An antibody against the bacterial addiction module antitoxin RelB faces a problem of mixed chemistry. The site is largely helical, with arginines and aspartates lying among aromatic and aliphatic side chains, so a binder must cover greasy surface without leaving buried charges unpaired.

The target sequence is: MGMRYVISLHHIVTTRDIPKLDAFWRHTIRDGIREKLASKPELYGKPLRNTLKGCWGLRVGDYRVIYKIETSSVRIIAVIHRSRGYGEVASRV

The starting antibody Fv is: VH: QVQLVQSGAEVKKPGASVKVSCKASGYTFTDYDINWVRQAPGQGLEWMGEILPEDFPPYYDEKFQGRVTMTRDTSISTAYMELSRLRSDDTAVYYCAREKVTDGIYFDYWGQGTTVTVSS VL: DIQMTQSPSFLSASVGDRVTITCRASQSRSEYSAWYQQKPEKAPKRLIYKLTTLQSGVPSRFSGSGSGTEFTLTISSLQPEDFATYYCQQLAGKSLTFGQGTKLEIK

Backbone model:
């Protein structure tokens, strides 16, 4: 009934970030993206600052899903473990 | 009400490919993932991989990586599994099974199975 | 590599018996496990998911329990229609993995 955003993934998310996850986190993060970001990305995530200004972050356990909200889509930029810095993510924006 | 109806039995020679279809009805196809599981004669269940109805990439078990391709056509609520370079030990019943996003990794409805026989 | 061991592989019991089937995995993820029943020449049927949640339409004599690396399926009072093979399922590394199965026969 409500509007849903189309989810798109940066190619490094598809080729590197997700394939590194074990099955538990792959499913948990995928489900979080589909349930929360496709429906209400501004409700469930938090806006980021500094080098990632204009991006948003969703926390899923020890991982962060970094994304941008567009008119009808949510573009997934990165899926990173919280222990890692955001340095690599800026080059994907 | 919920149904997953698979394509019919196949007989193939070693080296060929097989493509099995799984047509869903009685539910909103895009709310569920489709998983493929096979069972060799007299053996247990072996998970092959998963495909989402959205543009998420399929994920394949390591054993099948490079030989399996999973696709879907949401306009006709159908998932496909293609296994290439068939060997005699690929002889099995192949099942599709659906997985509800909110329930995690659990398969609540299964197709009837498709027997694939690989013989020289 | 993640290992999952289901025991016993074969079980013969009488109507009315209490039956327990156990799976043990190397990862402590029992809360993300499921149990399936498969009768000859039929597709598997989900009995229990999320460790303890009974699938709608499954008799209450079936129950799931466990913690950490070990989880069990219990049939509190075995019925003749319970003749089947039972499979556990859990996450295993990057995969979804089934136990090797338990064939349950009624004496």
């Amino acid at each position: 009934m409500g509007m849903r955003y189309v989810i798109s993934l940066h190619h490094i998310v598809t080729t590197r970030d997700i394939p590194k996850l074990d099955a538990f986190w792959r499913h948990t993060i995928r489900d979080g993206i589909r349930e929360k970001l496709a429906s209400k990305p501004e409700l469930y995530g938090k806006p980021l600052r500094n080098t990632l200004k204009g991006c948003w972050g969703l926390r899923v356990g020890d991982y962060r899903v970094i994304y941008k909200i567009e008119t009808s889509s949510v573009r997934i930029i990165a899926v990173i473990h919280r222990s890692r810095g955001y340095g690599e993510v800026a080059s994907r924006v | 009400q919920v149904q997953l109806v698979q394509s019919g039995a196949e007989v193939k020679k070693p080296g060929a490919s097989v493509k099995v279809s799984c047509k869903a009805s009685g539910y909103t196809f895009t709310d569920y993932d489709i998983n493929w599981v096979r069972q060799a004669p007299g053996q247990g269940l072996e998970w092959m991989g998963e495909i989402l109805p959205e543009d998420f990439p399929p994920y394949y078990d390591e054993k099948f990586q490079g030989r399996v391709t999973m696709t879907r056509d949401t306009s006709i609520s159908t998932a496909y599994m293609e296994l290439s370079r068939l060997r005699s030990d690929d002889t099995a019943v192949y099942y599709c099974a659906r997985e509800k996003v909110t329930d995690g990794i659990y398969f609540d409805y299964w197709g009837q199975g498709t027997t694939v026989t690989v013989s020289s | 590599d993640i290992q999952m061991t289901q025991s016993p592989s074969f079980l013969s019991a009488s109507v009315g018996d209490r039956v327990t089937i156990t799976c043990r995995a190397s990862q402590s993820r029992s809360e993300y496990s499921a149990w399936y029943q498969q009768k000859p020449e039929k597709a598997p049927k989900r009995l229990i998911y999320k460790l303890t949640t009974l699938q709608s339409g499954v008799p209450s004599r079936f129950s799931g329990s466990g913690s950490g690396t070990e989880f069990t399926l219990t049939i509190s009072s075995l019925q003749p229609e319970d003749f089947a093979t039972y499979y556990c399922q859990q996450l295993a590394g990057k995969s979804l993995t089934f136990g090797q199965g338990t064939k349950l026969e009624i004496k």

Every structure and outcome here comes from prediction, and none from experiment. H: and L: mark the antibody's heavy and light chains, each numbered sequentially, and unprefixed residues belong to the target. Each trial mutates the template, the best design so far, and is compared with it.

## Trial 1: Heavy 59 and 101

What follows from leucine in place of H:Tyr59 and proline in place of H:Val101?

The variant scores far below the template. The tyrosine in CDR-H2 rests against target Arg26, and the valine in CDR-H3 against Asp31. The mutant cannot be placed reliably on the target, and this trial cannot apportion the blame.

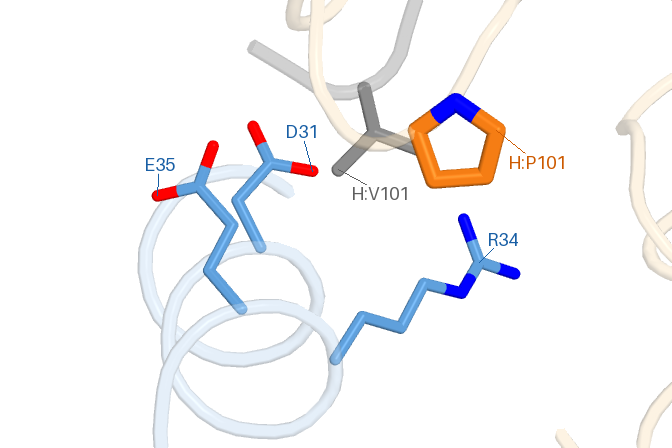
Proline (orange) in place of H:Val101 (gray), with target Asp31, Arg34 and Glu35 in blue. Here and below, any dashes link polar atoms that lie close in one sampled model; the description keeps to bonds found in a majority of the models.

## Trial 2: Heavy 59 and 105

How does glutamine in place of H:Tyr59 fare alongside leucine in place of H:Ile105?

The pair scores about level with the template, which stays. Glutamine still lies against target Arg26, and leucine against His27. Nearby, H:Pro57 picks up Ile18 while H:Phe56 lets go of Arg34, so coverage seems largely conserved.

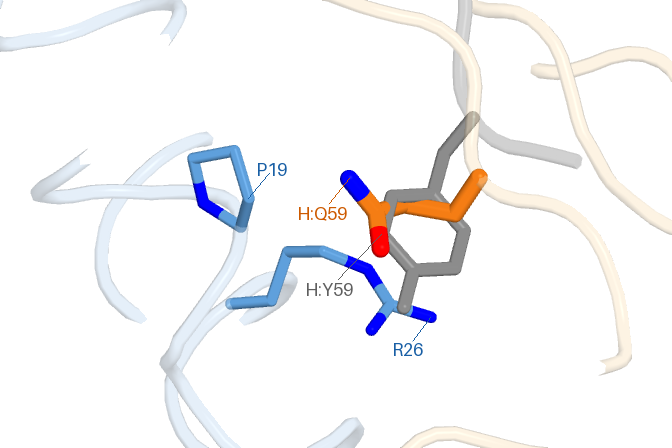
Glutamine in place of H:Tyr59, with target Pro19 and Arg26.

## Trial 3: Light 93

What does aspartate in place of L:Gly93 do?

It scores far below the template. This CDR-L3 glycine makes a backbone-to-backbone hydrogen bond with target Ala23, whereas the mutant yields no dependable complex. Repulsion between the new carboxylate and neighboring target Asp22 is a plausible cause.

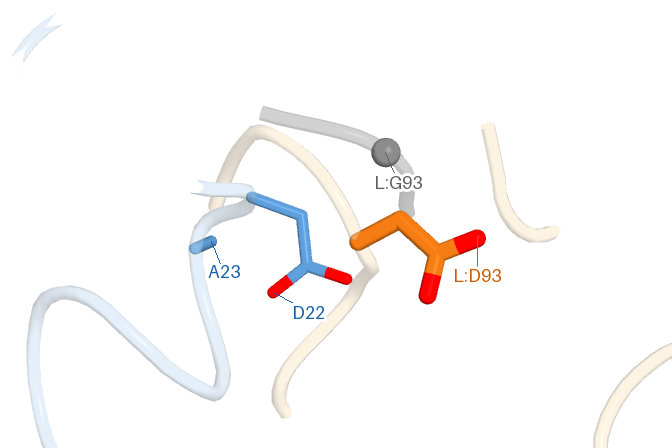
Aspartate in place of L:Gly93, with target Asp22 and Ala23.

## Trial 4: Heavy 104 and light 94

Where does a design land with serine in place of H:Gly104 and glutamate in place of L:Lys94?

It scores far below the template, and its position on the target is uncertain. The glycine has no consistent contact. The lysine, however, hydrogen-bonds to the backbone of target Pro19, leans on Lys20 and bonds to Arg26 through its own backbone. A glutamate side chain cannot donate to a carbonyl, which may matter, though serine could also disturb CDR-H3.

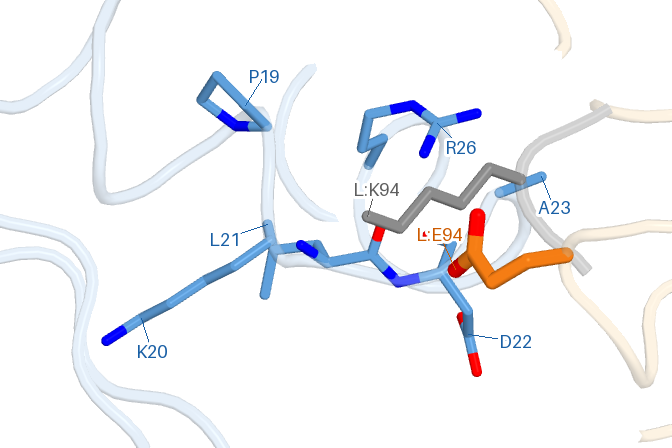
Glutamate in place of L:Lys94, with target Pro19 through Ala23 and Arg26.

## Trial 5: Heavy 50

What is the effect of isoleucine in place of H:Glu50?

The mutation scores far below the template. This CDR-H2 glutamate forms salt bridges with target Arg26 and Arg30 and a hydrogen bond with His27. A hydrocarbon side chain can supply none of these, which probably explains why no credible complex emerges.

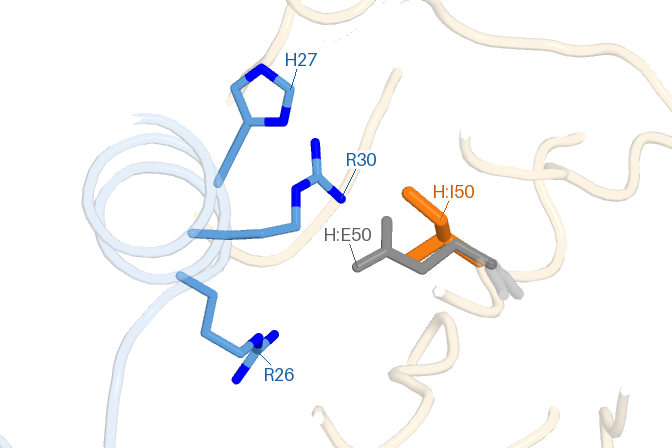
Isoleucine in place of H:Glu50, with target Arg26, His27 and Arg30.

## Trial 6: Light 94 and 96

What about aspartate in place of L:Lys94 with serine in place of L:Leu96?

Together they score far below the template, with no settled placement. The leucine only grazes target His27, so losing the lysine's bond to Pro19 and adding an acid near Asp22 seems the likelier cause, although neither mutation is tested alone.

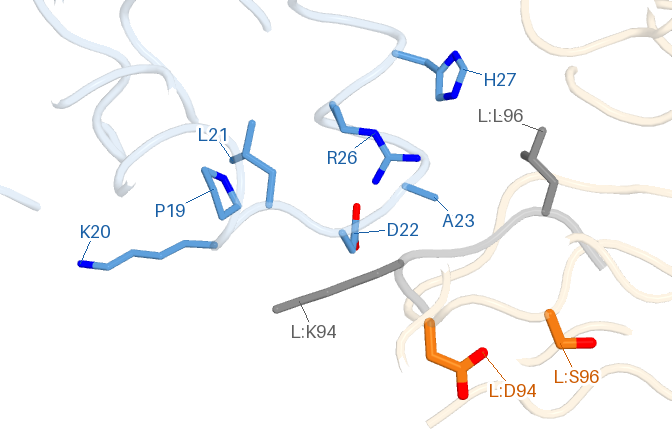
Aspartate in place of L:Lys94 and serine in place of L:Leu96, with target Pro19 through Ala23, Arg26 and His27.

## Trial 7: Heavy 55

How does proline in place of H:Asp55 compare?

It scores far above the template and takes over that role. The aspartate has no lasting contact, while proline settles against Ile7 and Leu9 on a target strand. Its nonpolar ring probably suits these aliphatic residues better than a charge does, and may also stiffen CDR-H2.

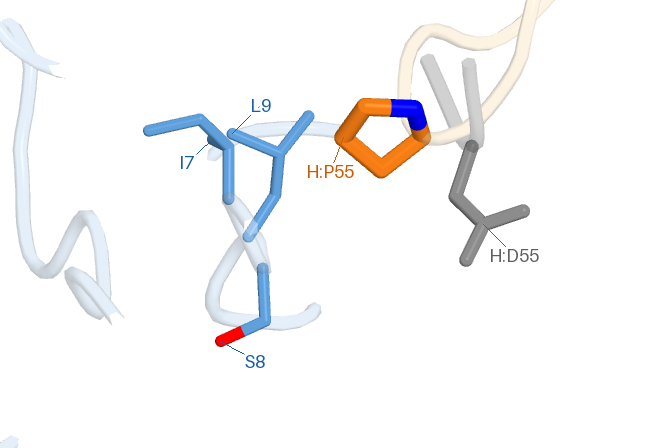
Proline in place of H:Asp55, with target Ile7, Ser8 and Leu9.

## Trial 8: Heavy 33 and light 93

What comes of asparagine in place of H:Asp33 and lysine in place of L:Gly93?

This design scores below the template. The CDR-H1 aspartate's salt bridge with target Arg30 gives way to glancing contact with His27 and Arg30. Lysine keeps the backbone bond to Ala23, but L:Arg29 slips off Phe24 and L:Lys94 off Lys20. Either the lost charge pair or the looser light chain could be responsible.

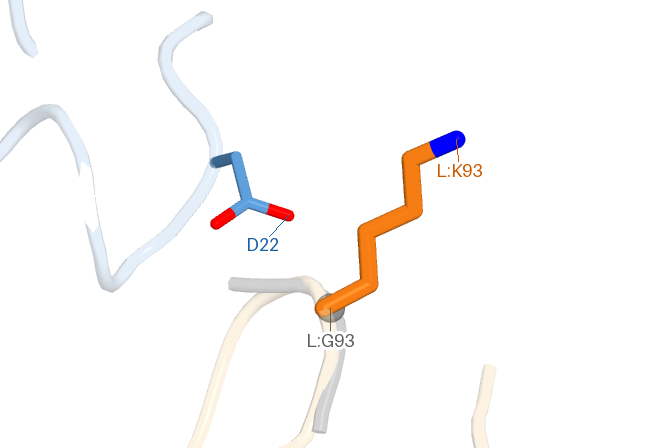
Lysine in place of L:Gly93, with target Asp22.

## Trial 9: Heavy 56

What happens with leucine in place of H:Phe56?

The result scores far below the template, and no trustworthy complex is predicted. In the starting design, the ring spans target Leu9, Arg30, Ile33 and Arg34. Leucine is also hydrophobic, but presumably lacks the reach and flat face to cover that patch.

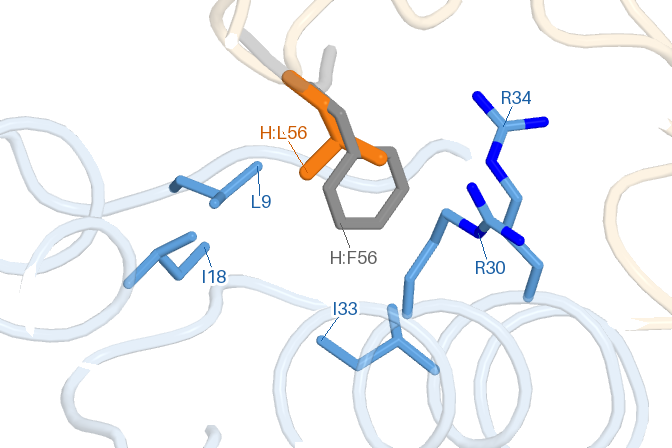
Leucine in place of H:Phe56, with target Leu9, Ile18, Arg30, Ile33 and Arg34.

## Trial 10: Heavy 59

How does leucine in place of H:Tyr59 do by itself?

Alone, it scores far below the template. Tyrosine here touches target Pro19 and Arg26, while leucine keeps only Arg26, and H:Phe56 gains Ile18. Since glutamine is tolerated in trial 2, the position may prefer a longer side chain with a polar tip beside the arginine, aromatic or not.

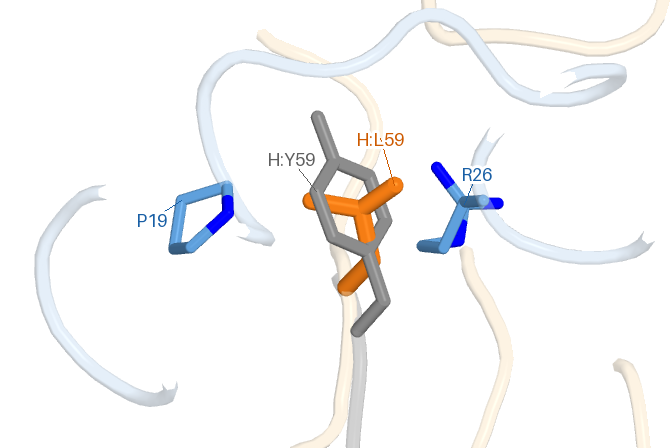
Leucine in place of H:Tyr59, with target Pro19 and Arg26.

## Trial 11: Heavy 102 and 105

What do glycine in place of H:Thr102 and phenylalanine in place of H:Ile105 bring?

The combination scores above the template, and both mutations carry forward. Threonine only brushes target Asp31 and Glu35, whereas glycine's backbone hydrogen-bonds to Asp31. Phenylalanine retains isoleucine's contact with His27 and reaches Phe24 too. Both a closer backbone and added aromatic packing may contribute.

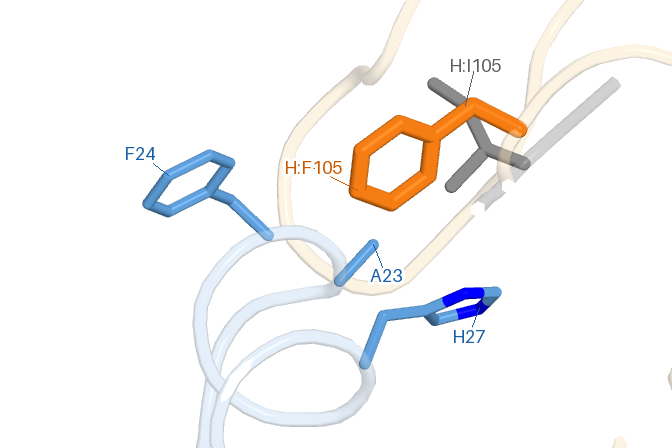
Phenylalanine in place of H:Ile105, with target Ala23, Phe24 and His27.

## Trial 12: Heavy 102

Where does asparagine in place of H:Gly102 leave the design?

It scores roughly even with the template, so glycine stays. Asparagine keeps the backbone bond to target Asp31, lies against Asp31 and Glu35, and hydrogen-bonds to the latter. H:Tyr59 gains contact with Pro19, but L:Lys94 loses its bond there. The changes may cancel, and new polar bonds often merely replace bonds to water.

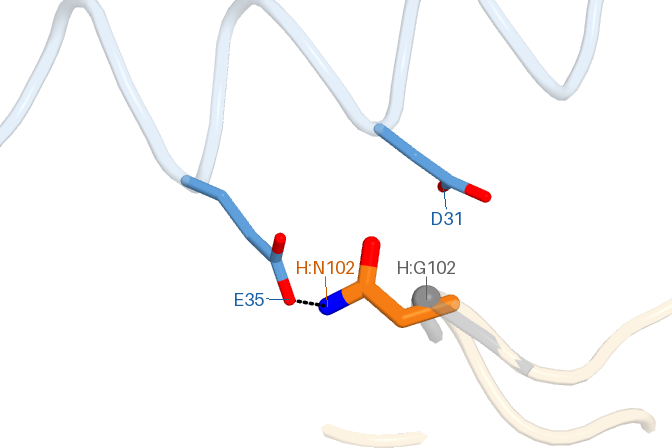
Asparagine in place of H:Gly102, with target Asp31 and Glu35.

## Trial 13: Heavy 53 and 56

What results from glutamine in place of H:Pro53 and aspartate in place of H:Phe56?

The variant scores far below the template. Proline's contact with target Arg34 dwindles with glutamine, and aspartate keeps Arg30 but gives up Leu9 and Ile33. The antibody shifts, breaking the H:Glu50 bridge to Arg30 and the L:Lys94 bond to Pro19. A charge probably fits the nonpolar patch poorly, though losing the proline may add to the cost.

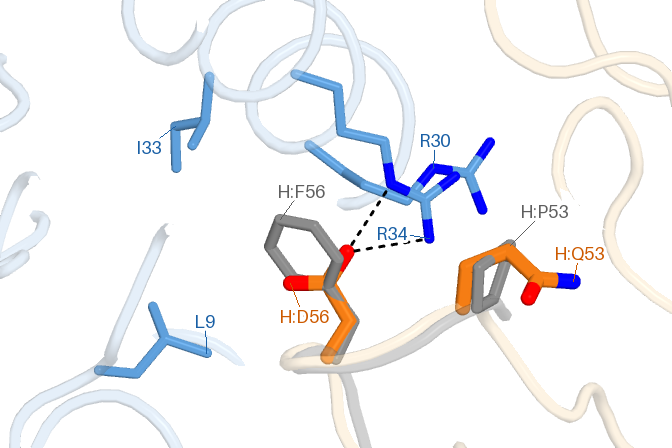
Aspartate in place of H:Phe56 and glutamine in place of H:Pro53, with target Leu9, Arg30, Ile33 and Arg34.

## Trial 14: Heavy 99 and light 91

How do alanine in place of H:Glu99 and proline in place of L:Leu91 fare?

They score above the template, and both are kept. Local contacts do not explain this: the glutamate's hydrogen bond to target His27 disappears, and proline only skims Ala23 and Phe24, where leucine sits against Phe24. The benefit may lie elsewhere, as H:Asp31 pairs with Arg34, H:Asp33 takes over the Arg30 salt bridge from H:Glu50, and H:Pro57 meets Ile18.

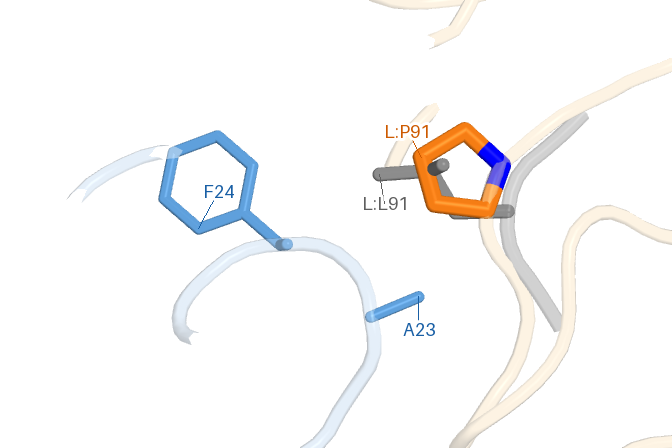
Proline in place of L:Leu91, with target Ala23 and Phe24.

## Trial 15: Heavy 30

What does alanine in place of H:Thr30 do?

It scores about the same as the template and is not adopted. The hydrogen bond to target Arg34 comes from the backbone and survives, which likely explains the tolerance. H:Phe56 also gains contact with Arg34, without evident benefit.

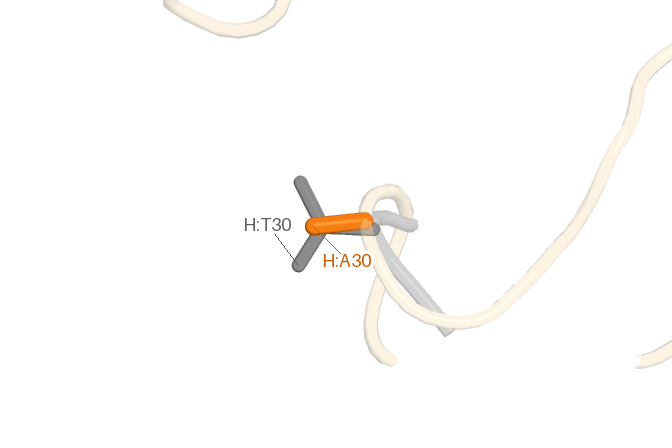
Alanine in place of H:Thr30, with no target residue near enough to show.

## Trial 16: Heavy 56 and light 29

What follows from leucine in place of H:Phe56 with lysine in place of L:Arg29?

The pair scores below the template. Leucine holds target Arg30 but loses Leu9 and Ile33, while lysine holds Phe24 but loses the salt bridge to Asp22. Target Arg30 trades H:Asp33 and H:Val101 for H:Glu50 and the H:Pro57 backbone, and Pro19 trades L:Lys94 for H:Tyr59. The drop is milder than in trial 9, perhaps because this template better absorbs the ring's loss.

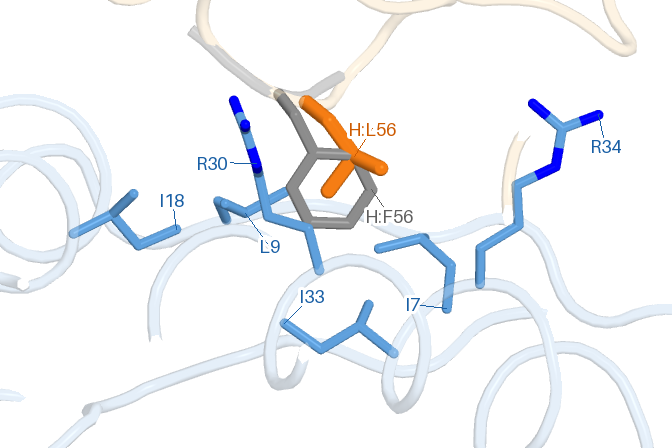
Leucine in place of H:Phe56, with target Ile7, Leu9, Ile18, Arg30, Ile33 and Arg34.

## What the target wants

The best design is that of trial 14, which scores far above the start and carries H:Pro55, H:Ala99, H:Gly102, H:Phe105 and L:Pro91.

Its sequence is: VH: QVQLVQSGAEVKKPGASVKVSCKASGYTFTDYDINWVRQAPGQGLEWMGEILPEPFPPYYDEKFQGRVTMTRDTSISTAYMELSRLRSDDTAVYYCARAKVGDGFYFDYWGQGTTVTVSS VL: DIQMTQSPSFLSASVGDRVTITCRASQSRSEYSAWYQQKPEKAPKRLIYKLTTLQSGVPSRFSGSGSGTEFTLTISSLQPEDFATYYCQQPAGKSLTFGQGTKLEIK

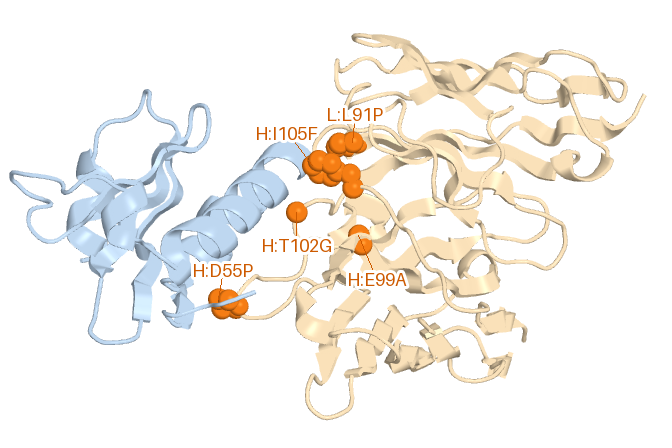
The whole final complex, with the target pale blue, the antibody pale orange and side chains that differ from the start as orange spheres.

The predictions favor nonpolar rings in CDR-H2, with H:Pro55 against target Ile7 and Leu9, and H:Phe56 across Leu9, Arg30 and Ile33. They favor acids facing the target's arginines: H:Glu50 at Arg26 and, on less direct evidence, H:Asp33 at Arg30 and H:Asp31 at Arg34. Tyrosine, or possibly glutamine, suits heavy position 59.

H:Gly102 with H:Phe105, reaching target Asp31, Phe24 and His27, is supported only as a pair, as is H:Ala99 with L:Pro91. Around target Pro19 to Phe24, the modelled interface prefers basic L:Arg29 and L:Lys94 with a small L:Gly93.

The predictions argue against acids at light positions 93 and probably 94, a hydrocarbon at heavy 50, leucine at heavy 59, and a smaller or charged side chain at heavy 56.